Engineer: The target is small ribosomal subunit protein bS6 from Chloroflexota: MANSDLREYELVFIVQPEMDEQGVAAINDRVGQIVNAQSGSITTTEMWGRRALAYPIGKFFEGQYVLHRFQMLPEAAGEIDRLLRFNENVIRYLLIRTDE

The starting binder is: SEKKEILRKVVIKAYKEIKKLYEEGKLSEDEFLKLVAILLISLKDEEPDPEKVAEEFEKFLKSVKFEDEAVEKEARKIFENAAEEFVKELKKLQ

Backbone model:
């Protein structure tokens, strides 16, 4: 049975195009660590690789898209936000609570 | 800032609507990702300006080549509604 305090989330983020697969995996591992520490689990991870941006962000005309779906206690949302906000290789991100 | 948080909520709503089009099979993967990028690009570190947000949505949508004109119309309406909602919510702060 699922923990009734768990909430459902999606996290989409764009990584700068020059980061290698190991660098992206390290970000994904950090996200997973935070989620798991909050009694949650990653349900799916979709990595679409390097794609053209509809509009350049600074000097970047491409980005690497990652989408995570997961459950966790909502108290960890700030920690996810801080992880991505302070990672200089993450161009943009959005944490979305999907069971609202 | 309050303006940034309002824009984030508006963008989340638009994302869910775009995601629904994708899950319904109406958008290709490339179309979906480009539309998502437009939303994420709007979430800048500077204070958001509703006129600039609306202008950028419109500008960036021109760069997306949709396979289906009816789907293009649906997607454009989602972004138009988001820009209008942002303006409406900002007026509540006055």
């Amino acid at each position: 049975m699922a923990n009734s305090d768990l909430r459902e989330y999606e996290l989409v983020f764009i990584v700068q195009p020059e980061m290698d697969e190991q660098g992206v995996a390290a970000i994904n591992d950090r996200v997973g660590q935070i989620v798991n520490a909050q009694s949650g689990s990653i349900t799916t991870t979709e990595m679409w690789g390097r794609r053209a941006l509809a509009y350049p962000i600074g000097k970047f005309f491409e980005g690497q898209y990652v989408l995570h779906r997961f459950q966790m206690l909502p108290e960890a949302a700030g920690e996810i936000d801080r992880l991505l906000r302070f990672n200089e290789n993450v161009i943009r991100y959005l944490l979305i609570r999907t069971d609202e | 800032s309050e303006k940034k948080e309002i824009l984030r909520k508006v963008v989340i709503k638009a994302y869910k609507e775009i995601k629904k089009l994708y899950e319904e099979g109406k958008l290709s993967e490339d179309e979906f990702l480009k539309l998502v990028a437009i939303l994420l690009i709007s979430l800048k570190d500077e204070e958001p300006d509703p006129e600039k947000v609306a202008e950028e949505f419109e500008k960036f949508l021109k760069s997306v080549k949709f396979e289906d004109e009816a789907v293009e119309k649906e997607a454009r309406k989602i972004f138009e509604n988001a820009a209008e909602e942002f303006v409406k919510e900002l007026k509540k702060l006055q």

Where do they meet?

Analyst: Binder helices 1 and 2, with part of helix 3, lie against the target's strands and the loop around its Tyr55. The structures and binding changes here are computed predictions, not observations. Each variant mutates the binder and is compared with the reference, the best design so far.

Engineer: What do leucine 40 to isoleucine and phenylalanine 60 to leucine do?

Analyst: Predicted binding is far weaker. Leu40, on helix 2, packs against target Val12, Ile14, Arg92 and Leu94. Isoleucine gains Tyr93 but loses Ile14 and a backbone hydrogen bond to Arg92. Leu60 still meets target Tyr55. Either the altered branching or the missing ring could be responsible.

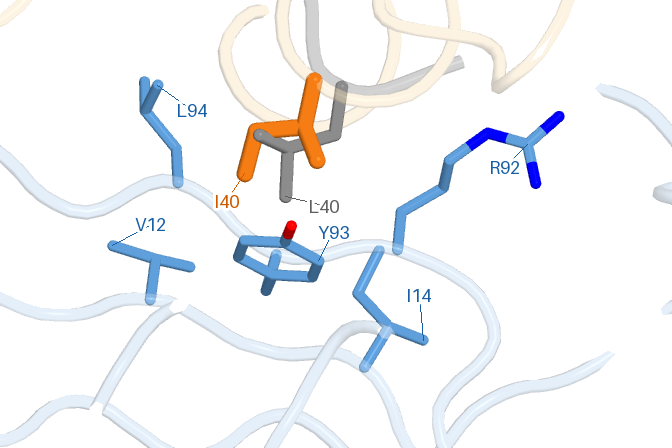
Leucine 40 to isoleucine near target Val12, Ile14 and Arg92, with the old side chain gray, the new orange and target residues blue. These views use one predicted model apiece and draw its polar contacts as dashes; the text follows the consensus of the predictions, so the two can differ.

Engineer: And glutamate 29 to glutamine with lysine 34 to arginine?

Analyst: The modelled interaction gets weaker. Glu29 hydrogen-bonds to target Trp48 and forms a salt bridge with Arg51. Neutral glutamine loses both, and the binder shifts. Position 34 only grazes target Ala54 either way, so the lost charge is the likelier cause.

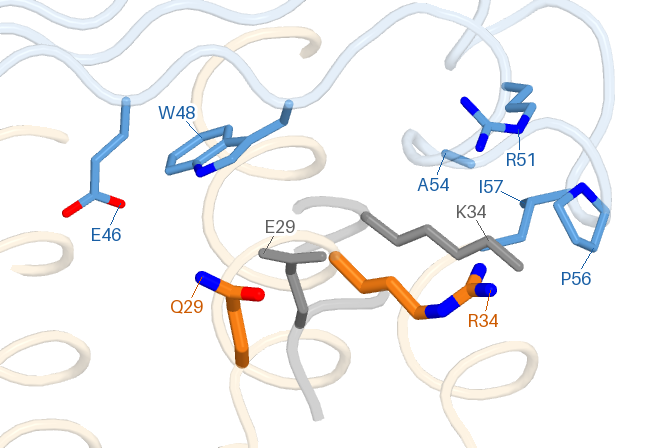
Glutamate 29 to glutamine and lysine 34 to arginine, with target Trp48, Arg51 and Ala54.

Engineer: Isoleucine 6 to valine, isoleucine 41 to arginine and phenylalanine 60 to histidine?

Analyst: Predicted binding is about unchanged. Arg41 keeps target Tyr55 but loses Ile57, His60 still packs on Tyr55, and position 6 lies off the interface. This loop apparently accepts polar neighbours.

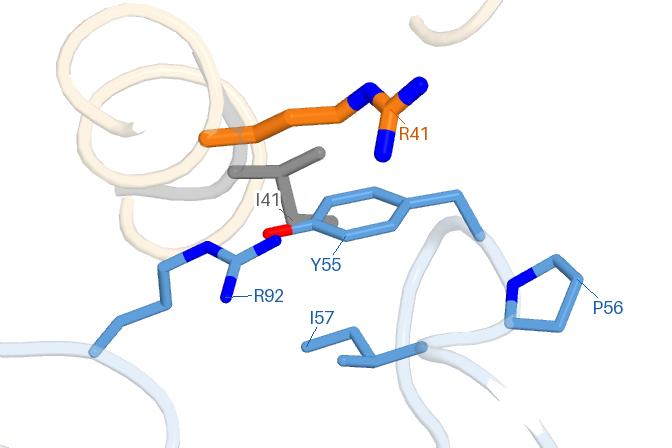
Isoleucine 41 to arginine beside target Tyr55 and Ile57.

Engineer: What about tyrosine 15 to methionine and lysine 19 to methionine?

Analyst: The variant comes out level in the prediction. These helix 1 positions give up a hydrogen bond and a salt bridge to target Glu10, but Met15 still packs on Ile96. Removing Lys19's charge from beside target Arg69 may offset the loss.

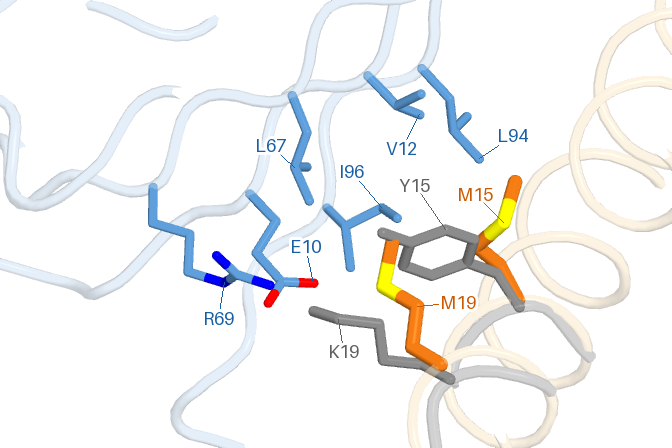
Tyrosine 15 and lysine 19 to methionine, near target Glu10, Arg69 and Ile96.

Engineer: Tyrosine 15 to serine with glutamate 23 to glutamine?

Analyst: It is far less likely to bind, by the model, and has no reliable placement. Serine is probably too small to cover target Ile96 as Tyr15 does, though Glu23 also loses its charge near target Arg69.

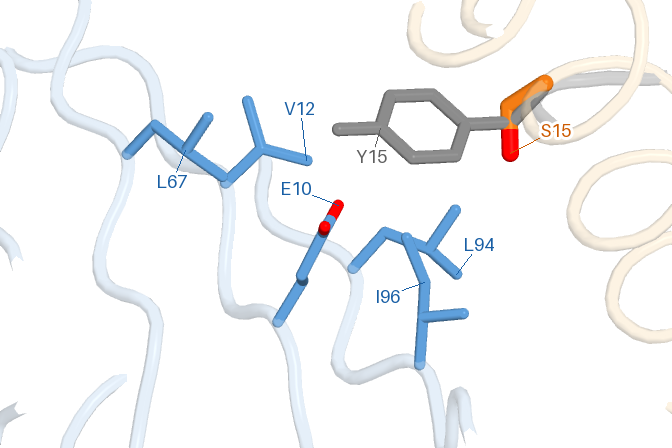
Tyrosine 15 to serine, laid onto the reference pose near target Glu10 and Ile96.

Engineer: Tyrosine 15 to threonine, aspartate 30 to tyrosine and phenylalanine 60 to tyrosine?

Analyst: This falls far behind in the prediction, with no dependable pose. Threonine may also be too short for target Ile96, but the changes near target Arg51 and Tyr55 could contribute.

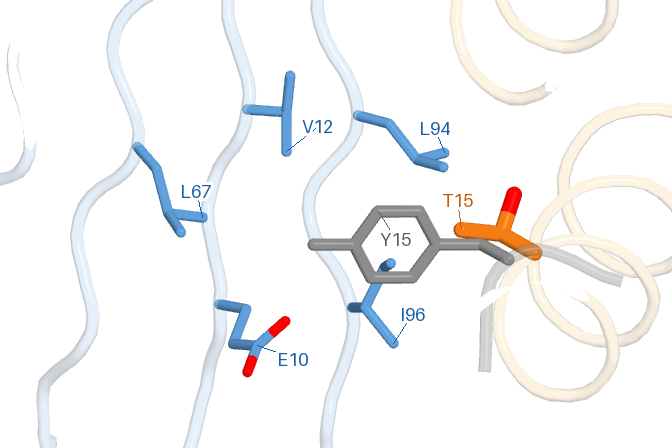
Tyrosine 15 to threonine, with target Glu10 and Ile96.

Engineer: How about lysine 19 to aspartate and glutamate 29 to methionine?

Analyst: Predicted binding is much weaker, and the placement uncertain. Aspartate would put negative charge beside target Glu10, while methionine cannot form the salt bridge to target Arg51.

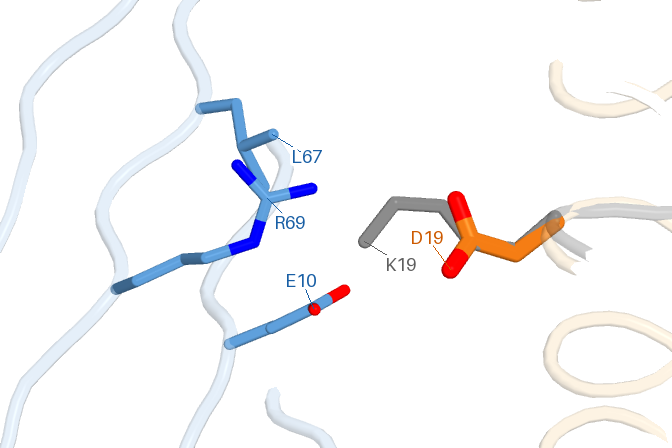
Lysine 19 to aspartate near target Glu10 and Arg69.

Engineer: Alanine 37 to glycine, isoleucine 41 to arginine and serine 63 to alanine?

Analyst: The modelled interaction gets stronger, making this the reference. Position 37 trades packing on target Tyr65 for a backbone hydrogen bond to Tyr55. Arg41 touches Tyr55, Ala63 skims target Ala54, and binder Lys34 gains target Ala52. Glycine may let helix 2 settle closer, but no mutation is isolated.

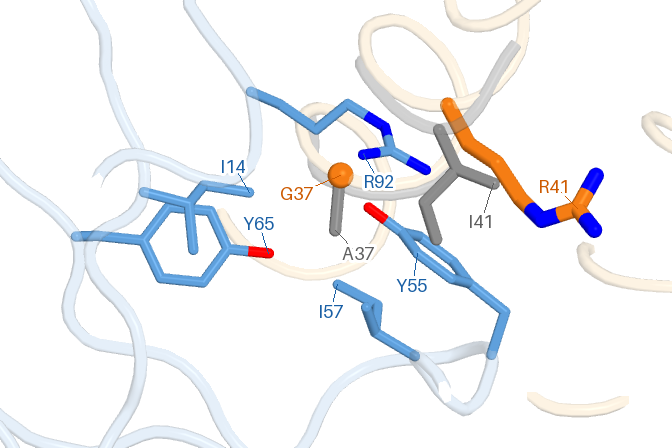
Isoleucine 41 to arginine and alanine 37 to glycine, with target Tyr55, Ile57 and Tyr65.

Engineer: Tyrosine 15 to lysine, glutamate 29 to glutamine and leucine 43 to serine?

Analyst: The model finds binding far less likely and settles on no pose. Charged Lys15 may suit target Ile96 poorly, Gln29 cannot pair charges with target Arg51, and a leucine near target Leu94 disappears.

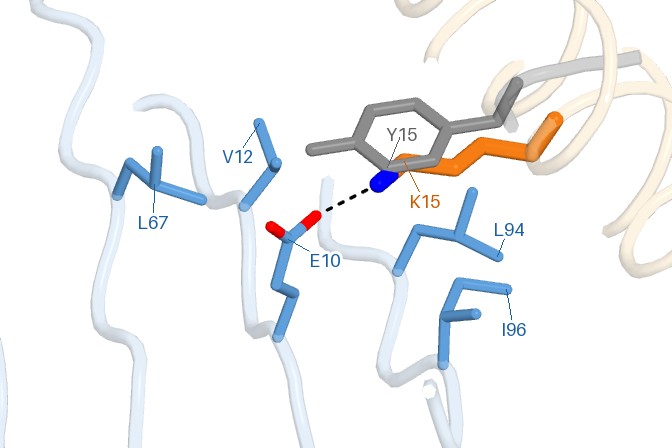
Tyrosine 15 to lysine near target Glu10 and Ile96.

Engineer: What of tyrosine 22 to phenylalanine, lysine 59 to glutamate and phenylalanine 60 to histidine?

Analyst: This comes out ahead in the prediction and becomes the reference. Positions 22 and 59 make no lasting target contact, and His60 stays on target Tyr55. Binder Arg41 now packs on target Ile57 and hydrogen-bonds to Pro56's backbone. That may outweigh the hydrogen bonds lost from binder Glu29 and Gly37.

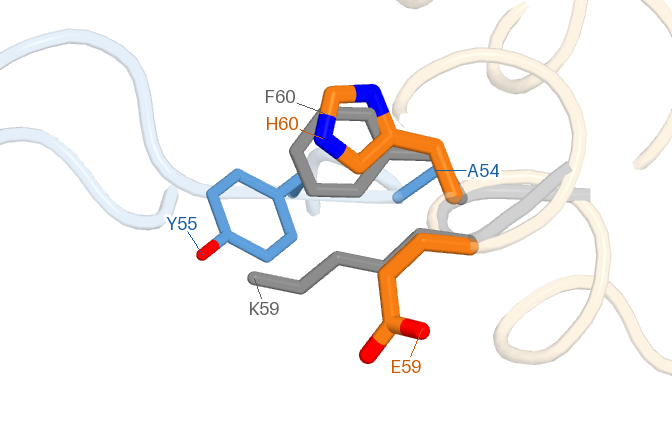
Phenylalanine 60 to histidine and lysine 59 to glutamate, with target Ala54 and Tyr55.

Engineer: Glutamate 23 to lysine and glutamate 84 to lysine?

Analyst: Predicted binding is weaker. In the reference, Glu23 forms a salt bridge with target Arg69, which lysine cannot keep. Position 84, on helix 4, is off the interface, so the broken pair is the likelier explanation.

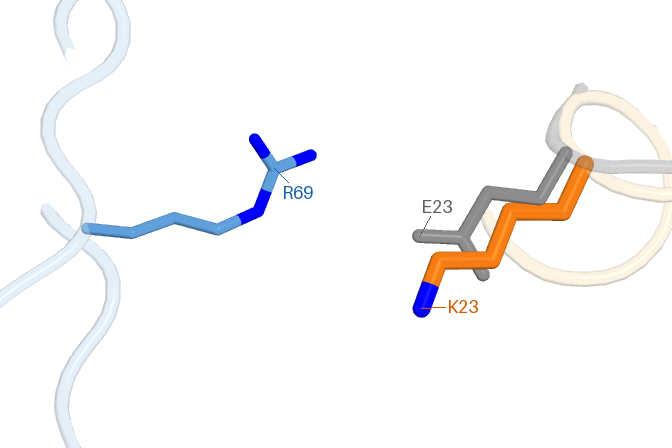
Glutamate 23 to lysine beside target Arg69.

Engineer: Glutamate 17 to glutamine with phenylalanine 79 to leucine?

Analyst: The variant comes out behind in the prediction. Neither position holds a target contact, so the contacts don't explain it.

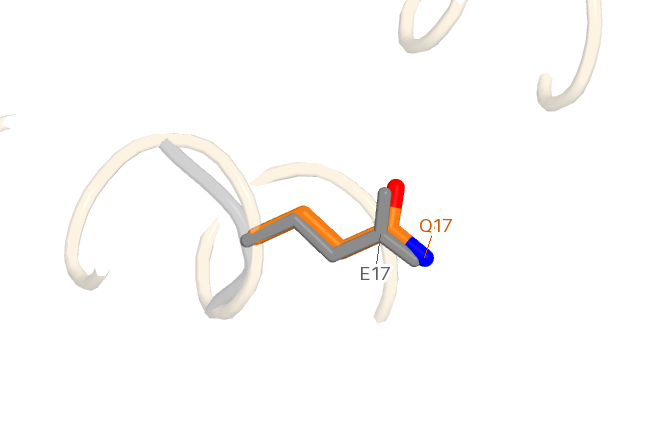
Glutamate 17 to glutamine, with no target residue close enough to draw.

Engineer: Serine 28 to asparagine, glutamate 69 to lysine and leucine 90 to valine?

Analyst: The modelled interaction holds steady. These loop and helix 4 positions have no stable target contact before or after.

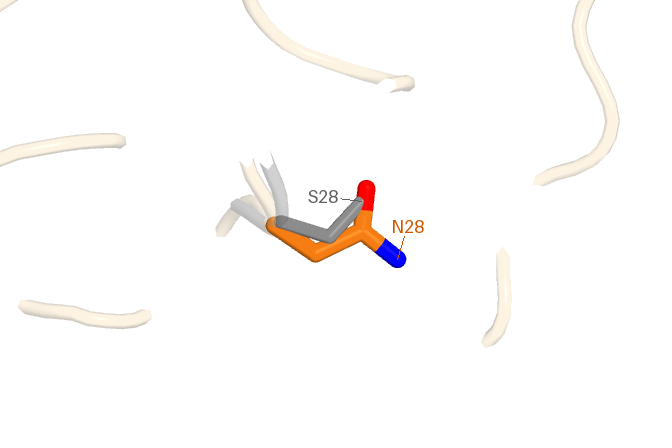
Serine 28 to asparagine, with no target residue in range.

Engineer: And arginine 41 to isoleucine with histidine 60 to tyrosine?

Analyst: Predicted binding is much the same, so the reference stays. Ile41 loses the hydrogen bond to target Pro56 but packs on Tyr55 and Ile57, and Tyr60 keeps Tyr55. New backbone hydrogen bonds from binder Leu40 and Leu43 to target Arg92 may compensate.

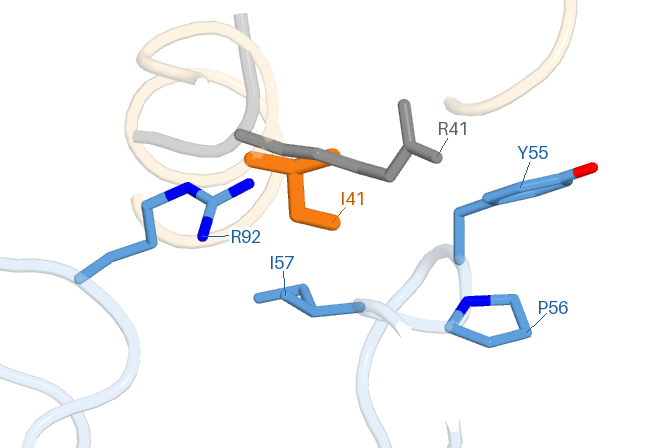
Arginine 41 to isoleucine among target Tyr55, Pro56 and Ile57.

Engineer: Lysine 34 to glutamate, isoleucine 38 to valine and histidine 60 to phenylalanine?

Analyst: The modelled interaction gets far weaker. Glu34 swaps target Ala52 for Leu53 and gains a hydrogen bond to Ala54's backbone, while the shorter Val38 loses Ala54. Phe60 still meets target Tyr55, as in earlier references, so suspicion falls on the helix 2 pair.

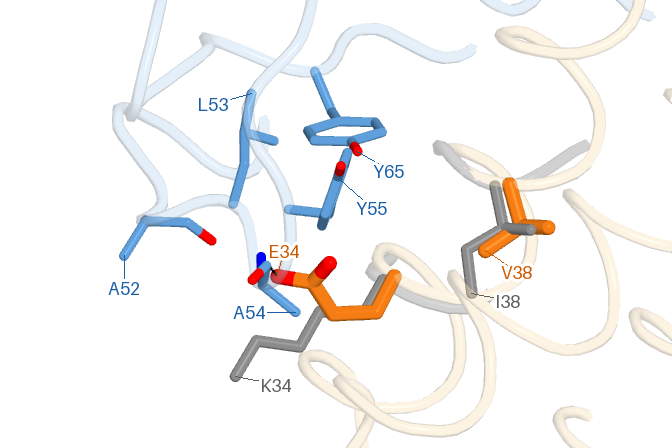
Lysine 34 to glutamate and isoleucine 38 to valine, with target Ala52, Leu53 and Ala54.

Engineer: Lysine 4 to alanine and leucine 90 to valine?

Analyst: It is more likely to bind, by the model, and becomes the reference. Neither position holds a target contact. Binder Leu40 regains its backbone hydrogen bond to target Arg92, but that bond comes and goes without tracking outcomes, so the cause is unclear.

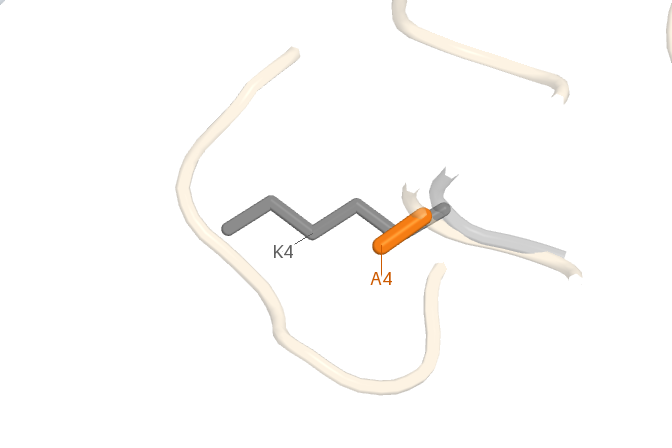
Lysine 4 to alanine, with no target residue nearby.

Engineer: Arginine 8 to valine, isoleucine 12 to phenylalanine and tyrosine 15 to leucine?

Analyst: Predicted binding is far weaker, with no trustworthy pose. The original residues together cover target Leu94 and Ile96. Valine may fall short, phenylalanine may crowd the patch, and leucine cannot hydrogen-bond to target Glu10.

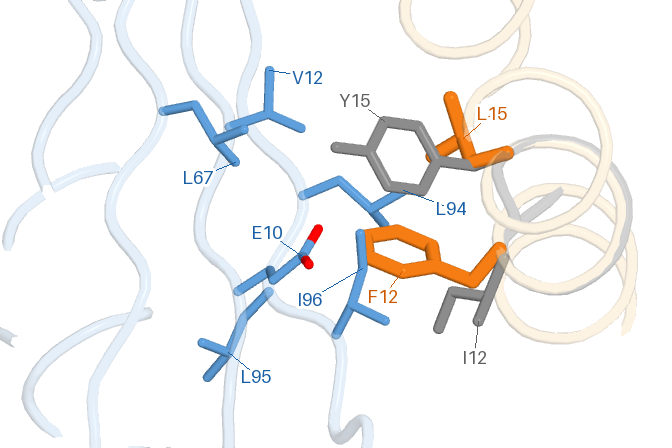
Isoleucine 12 to phenylalanine and tyrosine 15 to leucine, laid onto the reference pose near target Leu94 and Ile96.

Engineer: Which design is best overall?

Analyst: The one carrying Ala4, Phe22, Gly37, Arg41, Glu59, His60, Ala63 and Val90. Its predicted binding is far stronger than the starting binder's, with a confidently modelled interface: SEKAEILRKVVIKAYKEIKKLFEEGKLSEDEFLKLVGILLRSLKDEEPDPEKVAEEFEEHLKAVKFEDEAVEKEARKIFENAAEEFVKEVKKLQ

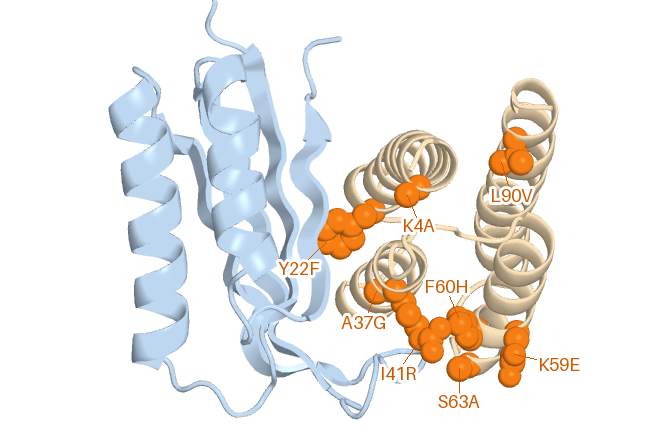
The final complex, with the target pale blue, the binder pale orange and side chains that differ from the start as orange spheres.

Engineer: What does this target want from a binder?

Analyst: The predictions favor hydrophobic cover of its strands: binder Leu40 over Val12 and Ile14, Leu33 against Trp48 and Tyr65, and Ile12 and Tyr15 over Ile96. Methionine can serve at 15, at least alongside Met19. They also favor binder Glu29 facing target Arg51 and Glu23 near target Arg69. Along the target's Ala52 to Ile57 stretch, they favor binder Lys34, Gly37 and Ile38, with arginine or isoleucine at 41 and a ring at 60.

They disfavor small or charged residues at binder position 15, an acid at 19, loss of the acids at 23 and 29, and beta-branching at 40. Each of those changes comes with other mutations, so these remain inferences.